Side-chain swaps in a nanobody against a GRIP2 PDZ domain

A histidine in a surface loop marks this site on the PDZ domain of glutamate receptor-interacting protein 2 (GRIP2) from Xenopus laevis. The binder is a nanobody, numbered sequentially along its chain. Every structure and outcome here is a computer prediction, and none has been measured.

Target: TIEITLCKEGNSFGFVMRGGAHEDWHKSRALVVTYVRPGGPADREGTLKVGDRLLCVDGISLHNITHTDALSILRQCSQEGVFQIEYDV

Starting nanobody: EVQLVESGGGLVQPGGSLRLSCAASGGSISGSSVGWFRQAPGKEREFVAAINARNGKAAYADSVKGRFTISADNSKNTAYLQMNSLKPEDTAVYYCAKSRDYGWTDWGQGTLVTVSS

Structure prediction before any mutation:
């Protein structure tokens, strides 16, 4: 696992994710990065890649948290967010 | 190893307030995050709020943001959930959880909150 710090530009860290907990637990999935915006904060930092799994933000676990709630948690970050990530193998 | 005991649930009218407590023993909350989840009958547990007890950063589900406040008192090894402007949709068993190793590893027994006229 790796810890990275990203700084917002506008309201975004510059990546898109998919997955998360689902009401039908059979459909629940890990939160996974699906896009890193060229030139955005995540791209400029250089560590986060498509396929990486998001585990925590600011020490708050994203396990069993829906995609919608995970987005809300990211929006609630201040200027900086500290992310724990796991590379897709 | 860590035990979490929730308290403060009960019956309350719509618009009312309750404060839930999550007392930890057998381990400290100060190096981890504490979260509140809830489960209505027939539904999966859903996220309500979480706080990083080390630095005080908190986050909320959209459905409760602005109405609920999570806090932690490391000296009492206890986390709290202040619930204001309660709605019937908030009726559920509320569970406290403590995170470790990037997952919610320790869970309390739950406390029932019923919001009803």

The histidine, target His63, lies in the loop running from Asp58 to Ile65. The nanobody's CDR3 meets His63, Ser61 and the neighboring strands, its CDR2 meets Asp58, and its framework rests along the helix bearing Asp69, Ser72, Ile73 and Gln76. Each step swaps one or two binder residues in the best design so far, the incumbent.

The first step is Gly103→Thr in CDR3, where the glycine only grazes target Ser61 and His63. The variant ranks better and becomes the incumbent. Threonine rests against His63, probably supplying contact surface that glycine, with no side chain, cannot offer.

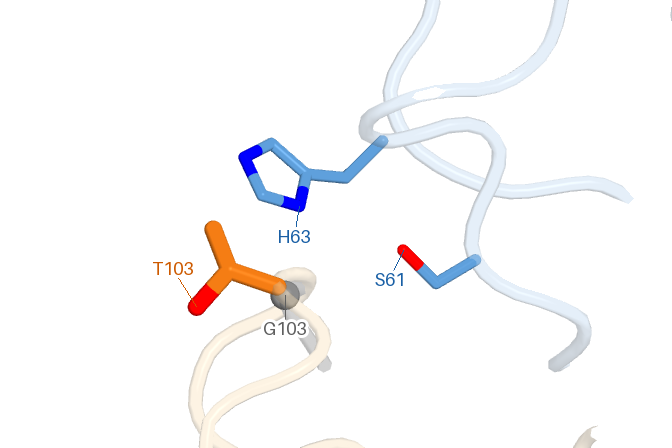
Gly103→Thr beside target Ser61 and His63, with the old side chain gray, the new one orange and target residues blue. The close-ups each come from a single predicted structure, whose polar contacts are dashed; the text counts only contacts that most of the models share.

The next step pairs Ser99→Tyr with Thr103→Asp, both in CDR3. Ser99 brushes target Ser61, and Thr103 lies against His63. The pair ranks far worse and is dropped. The model finds no reliable placement for the nanobody, so neither crowding by the tyrosine nor the aspartate's charge can be singled out.

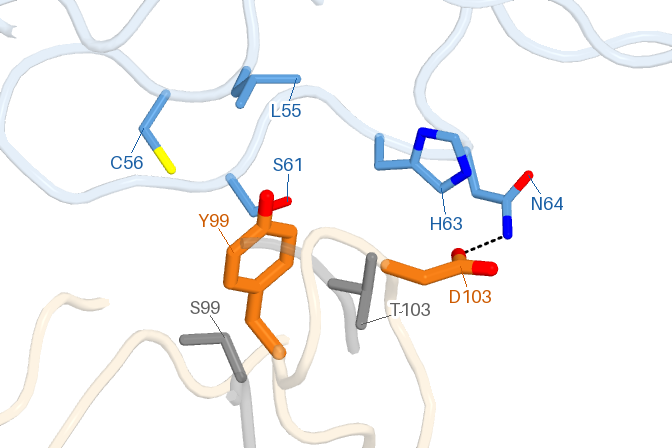
Thr103→Asp and Ser99→Tyr with target Leu55, Cys56, Ser61, His63 and Asn64.

Thr103→Ser removes a methyl group from the residue touching target His63. The prediction comes out about level, and threonine stays. Serine keeps the contact, which suggests that the methyl contributes little.

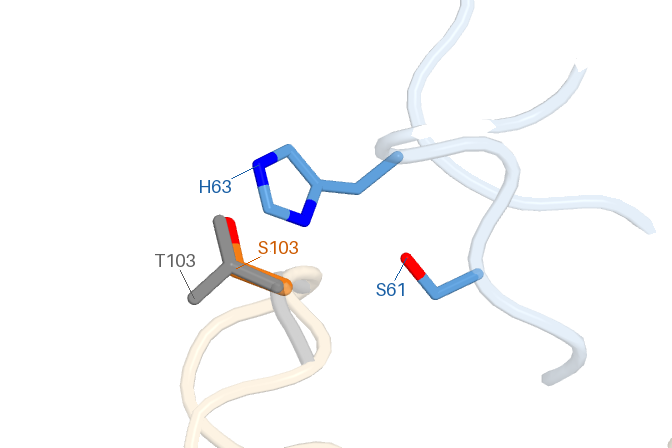
Thr103→Ser beside target Ser61 and His63.

Asn55→Tyr in CDR2 comes with Trp104→Tyr in CDR3. Asn55 scarcely reaches target Asp58, while Trp104 covers Ser61 and His63 and hydrogen-bonds to the His63 backbone. This design is predicted to bind better, and both swaps are carried forward. Tyr55 spreads over target Asp58, Gly59 and Val82 and hydrogen-bonds to Glu3. Tyr104 retains contact with Ser61 and His63 and bonds to the backbone of both.

Nearby, binder Ser33 shifts from target Gly59 to Ile60 and Ser61, and binder Asn52 and Lys57 lose their polar links to Asp58. The tyrosines' combination of flat ring and hydroxyl may outweigh those losses, though the credit cannot be divided between them.

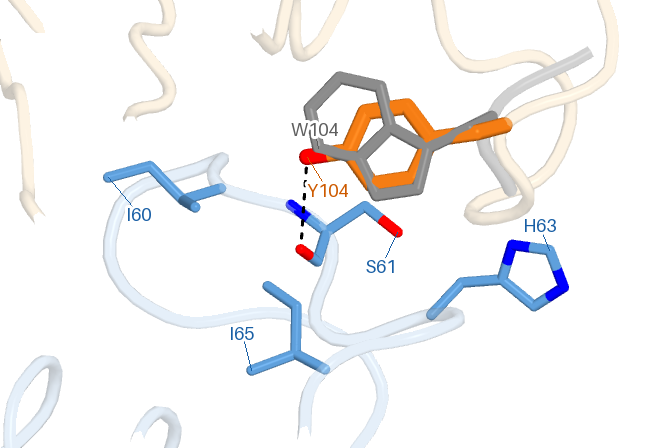
Trp104→Tyr with target Ile60, Ser61, His63 and Ile65.

Ala50→Thr and Tyr102→His follow. Ala50, in CDR2, is in marginal contact with target Ile60. Tyr102, in CDR3, touches target Thr1, Leu55, Cys56 and Gln84, with hydrogen bonds to Thr1 and, through its backbone, Ser61. The variant comes out far behind in the prediction and is discarded. Thr50 presses against Ile60, and His102 exchanges the Thr1 bond for one to Gln84. Binder Asn52 and Lys57 regain their links to target Asp58, but Tyr55 lifts off Asp58 and Gly59. Extra bulk at position 50 may displace CDR2, although the histidine could also be responsible.

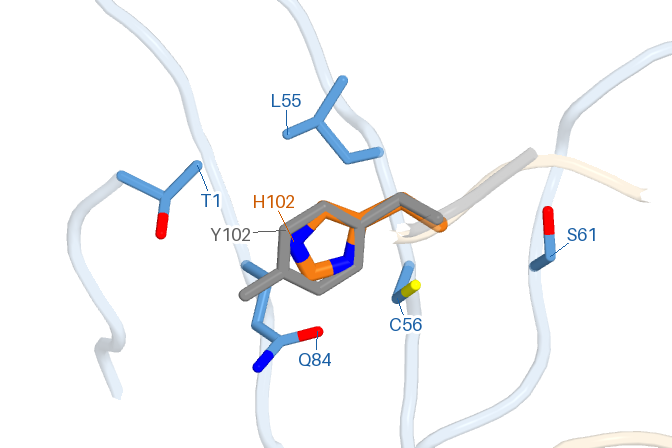
Tyr102→His with target Thr1, Leu55, Cys56, Ser61 and Gln84.

Lys57→Glu reverses a CDR2 charge lying against target Asp58, while Thr103→Tyr puts a ring beside His63. The result ranks far worse, leaving the incumbent in place. No trustworthy complex emerges. Repulsion between the glutamate and Asp58 is plausible, but its effect cannot be separated from the tyrosine's.

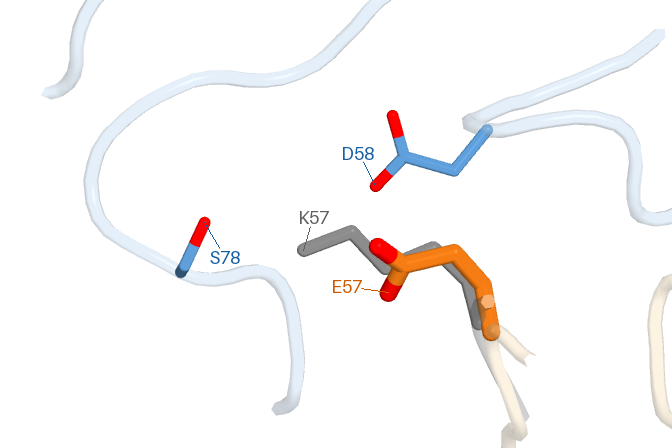
Lys57→Glu near target Asp58 and Ser78.

Tyr102→Thr and Thr103→Arg alter adjacent residues, the first spanning target Thr1, Leu55, Cys56 and Gln84 and the second touching His63. Together they come out ahead in the prediction and form the new incumbent. Thr102 gives up Thr1 and Gln84 but keeps Leu55, Cys56 and the backbone bond to Ser61, while Arg103 lies against His63. The large ring at 102 thus appears dispensable in this pairing. The contacts do not explain the gain, and neither swap is tested alone.

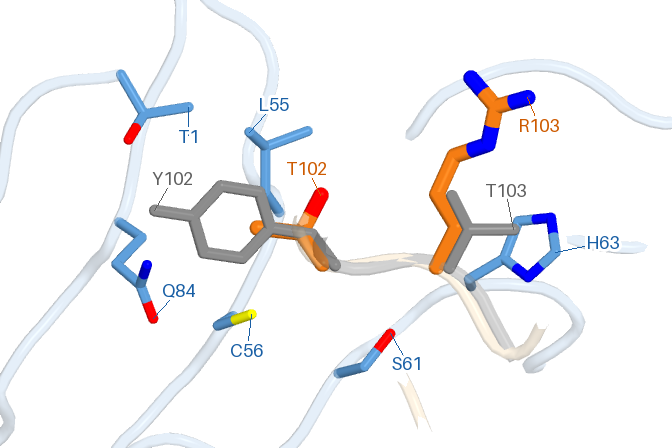
Tyr102→Thr and Thr103→Arg with target Thr1, Leu55, Cys56, Ser61, His63 and Gln84.

Tyr104→Val replaces the ring that covers target Ser61 and His63 and hydrogen-bonds to the Ser61 backbone. Predicted binding is far worse, so tyrosine remains. Valine preserves the His63 contact and backbone bond but loses Ser61, and binder Ser33 also loosens from Ser61. This single swap suggests that the position needs the reach and hydrogen-bonding side chain that tyrosine and tryptophan share.

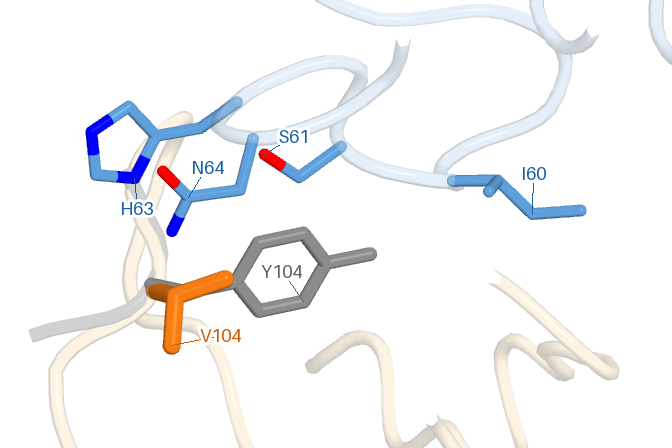
Tyr104→Val with target Ile60, Ser61, His63 and Asn64.

Arg103→Gly and Tyr104→Asn shrink both residues that touch target His63, the tyrosine also holding Ser61. The variant ranks worse and is set aside. Gly103 makes a backbone bond to His63, but Asn104 has no lasting contact, and binder Thr102 leaves target Leu55, Cys56 and Ser61. Binder Thr105 and Trp107 meet target Asn64 instead, suggesting that CDR3 slips without the two larger side chains.

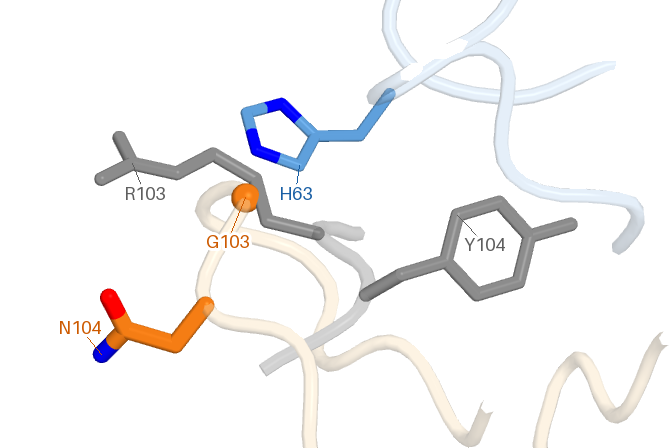
Tyr104→Asn and Arg103→Gly near target His63, with the old binder laid onto the new pose.

Ala50→Gly accompanies Lys57→Arg. The alanine skims target Ile60, and the lysine leans on Asp58. The pair ranks about the same, and the incumbent stands. Gly50 remains at the fringe of Ile60, while Arg57 forms a salt bridge with Asp58 and a hydrogen bond to target Ser78. Such exposed polar contacts may do little more than replace interactions with water.

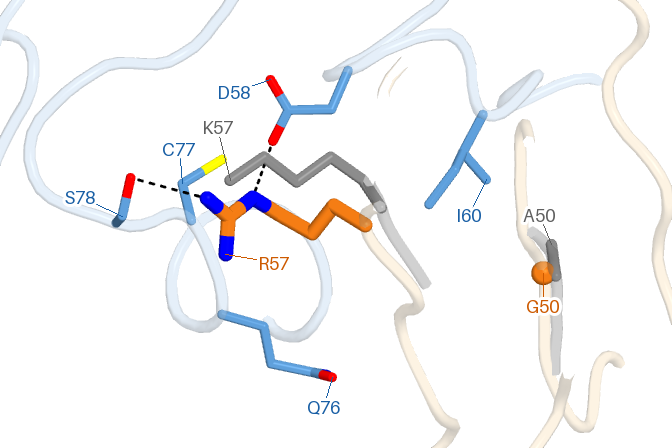
Lys57→Arg and Ala50→Gly with target Asp58, Ile60, Gln76, Cys77 and Ser78.

The following step combines Asn52→Glu with Ser99→Gly. Asn52, in CDR2, now touches target Gly59 and bonds to its backbone, and Ser99 brushes Ser61. The design is predicted to bind worse and is not kept. Glu52 still touches Gly59 but loses the bond, and Gly99 makes no persistent contact. Binder Tyr55 loses target Glu3, Asp58 and Gly59, although Lys57 bridges to Asp58 and Tyr60 bonds to Ser72. Replacing an amide with an acid near Asp58 may unsettle CDR2, but the glycine could contribute too.

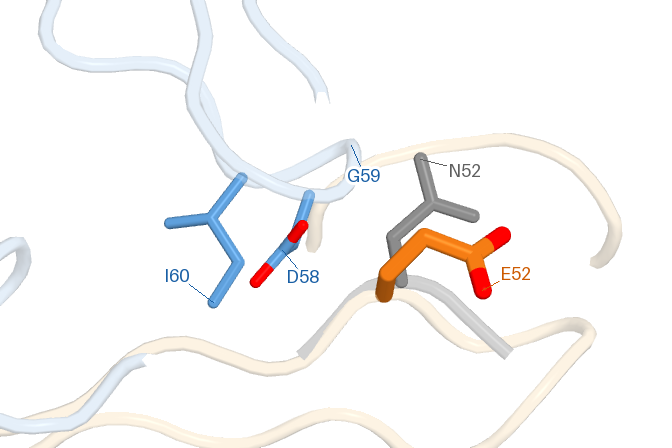
Asn52→Glu beside target Asp58, Gly59 and Ile60.

Ser99→Arg and Tyr104→Asn change a light contact with target Ser61 and the ring spanning Ser61 and His63. In the prediction, this pair falls far behind and is rejected. The binding orientation becomes uncertain. Losing the ring is a likely factor, and arginine may be too large for position 99, but the effects are confounded.

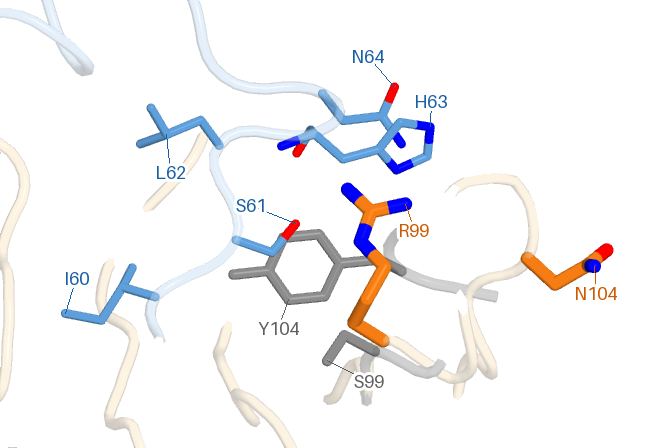
Tyr104→Asn and Ser99→Arg with target Ile60, Ser61, Leu62, His63 and Asn64, the variant laid onto the earlier design's pose.

Ala59→Ile enlarges a CDR2 residue resting on target Ile73. It ranks far worse, and alanine is retained. The isoleucine reaches target Ile60 and Gln76 as well as Ile73, and binder Asn52 gains a bond to Asp58. However, binder Phe47 loses Ile73, Tyr55 loses its bond to Glu3, and Ser33 loosens from Ser61. The larger side chain probably acts as a wedge, gaining local contact at its neighbors' expense.

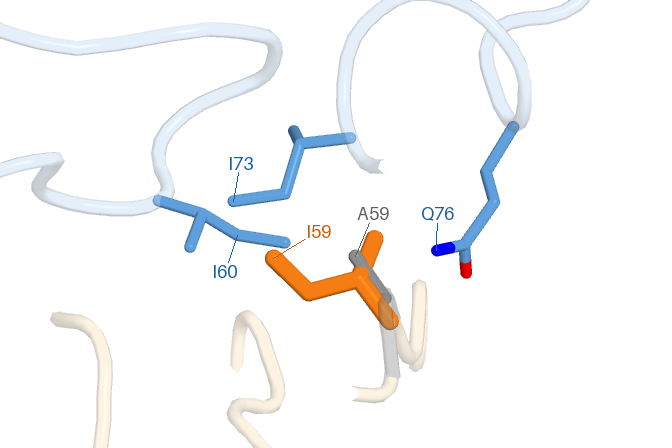
Ala59→Ile with target Ile60, Ile73 and Gln76.

Lys57→Arg is then tested alone, again replacing the lysine against target Asp58. Predicted binding is essentially unchanged, so lysine stays. Arginine forms the Asp58 salt bridge, touches target Ile60, Gln76 and Cys77, and bonds to the Ile73 backbone. Its partners differ from those in the earlier pairing, which suggests a mobile side chain whose added contacts count for little.

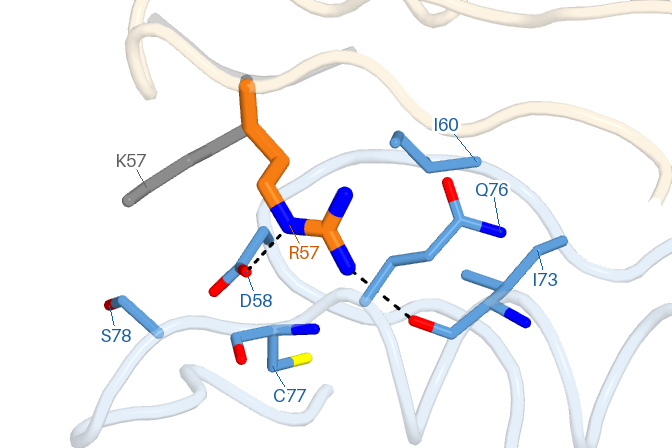
Lys57→Arg with target Asp58, Ile60, Ile73, Gln76, Cys77 and Ser78.

Ser33→Lys in CDR1 comes with Thr102→Ile. Ser33 nestles against target Ile60 and Ser61 and bonds to the Ser61 backbone, while Thr102 touches Leu55 and Cys56 and also bonds to Ser61. The variant is predicted to bind far worse and is abandoned. It has no dependable docked position. Lysine may not fit where serine sits, though the isoleucine cannot be cleared.

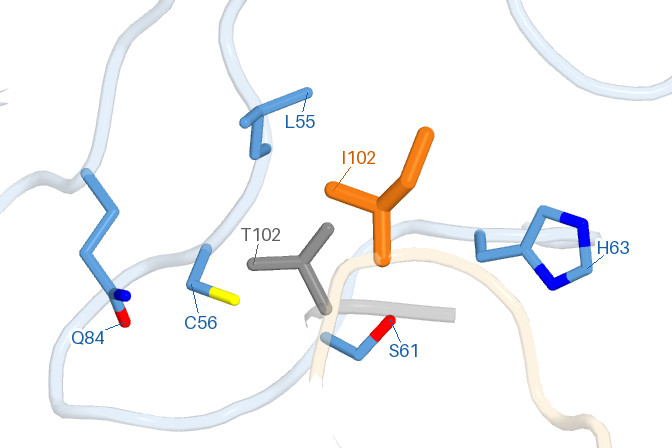
Thr102→Ile with target Leu55, Cys56, Ser61, His63 and Gln84, the variant laid onto the earlier design's pose.

Asn52→Asp and Tyr104→Phe alter residues that hydrogen-bond to the target backbone at Gly59 and Ser61, respectively. Against the incumbent, the pair ranks far worse and is not adopted. Asp52 touches Gly59 without bonding, and Phe104 touches Ser61 but loses that bond and its hold on His63. Binder Ser33 loosens from Ser61, while Lys57 gains the Asp58 salt bridge. Both swaps remove side-chain hydrogen-bond donors, a likely cost, though their shares are unknown.

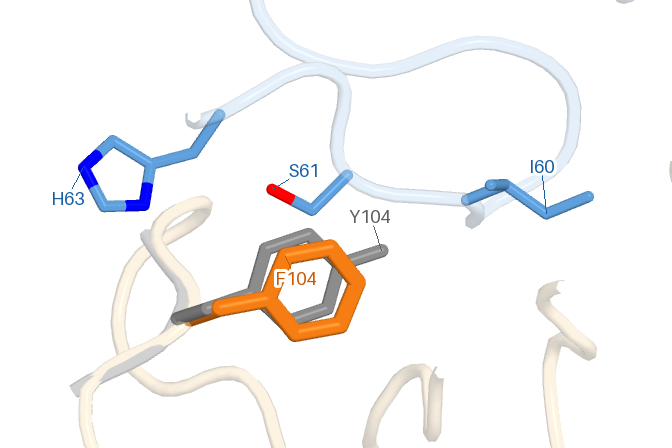
Tyr104→Phe with target Ile60, Ser61 and His63.

The best design overall comes from the seventh step and carries Asn55→Tyr, Tyr102→Thr, Gly103→Arg and Trp104→Tyr. It ranks far better than the starting nanobody, with a confidently predicted interface.

Final nanobody: EVQLVESGGGLVQPGGSLRLSCAASGGSISGSSVGWFRQAPGKEREFVAAINARYGKAAYADSVKGRFTISADNSKNTAYLQMNSLKPEDTAVYYCAKSRDTRYTDWGQGTLVTVSS

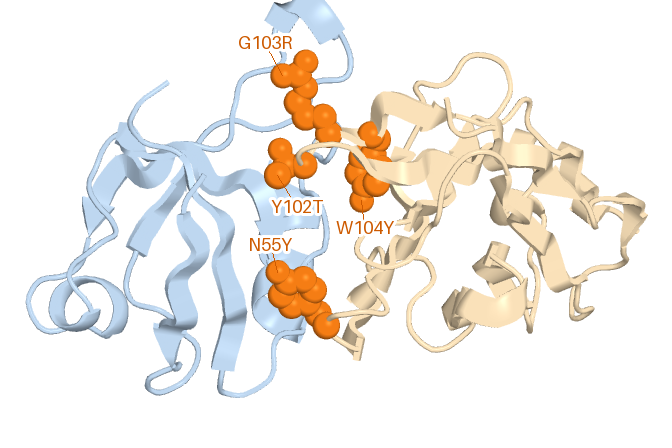
The final complex, with the target pale blue, the binder pale orange and side chains that differ from the start as orange spheres.

The predictions favor a binder that holds the target loop from Gly59 to His63 through close contact and hydrogen bonds to its backbone. On the binder, that means an aromatic donor at 104, with tyrosine in the best design, a small hydroxyl side chain at 33 and an amide at 52. Position 103 benefits from a side chain against target His63: threonine and serine serve alike, and arginine suits when paired with Thr102 over target Leu55 and Cys56. Binder Tyr55 extends the interface to target Glu3 and Val82, and either lysine or arginine fits at 57 beside target Asp58.

Binder Phe37 and Phe47 cover the target's hydrophobic patch at Ile65 and Ile73, and binder Asp62 meets target Ser72 and Arg75, although these positions are never varied. The clearest things to avoid are added bulk at binder position 59 and a short aliphatic residue at 104. Acids at 52 or 57 and larger residues at 33, 50 or 99 are also disfavored, on the weaker evidence of paired swaps. Added contacts, even a salt bridge to target Asp58, bring no predicted gain when the hold on the loop weakens.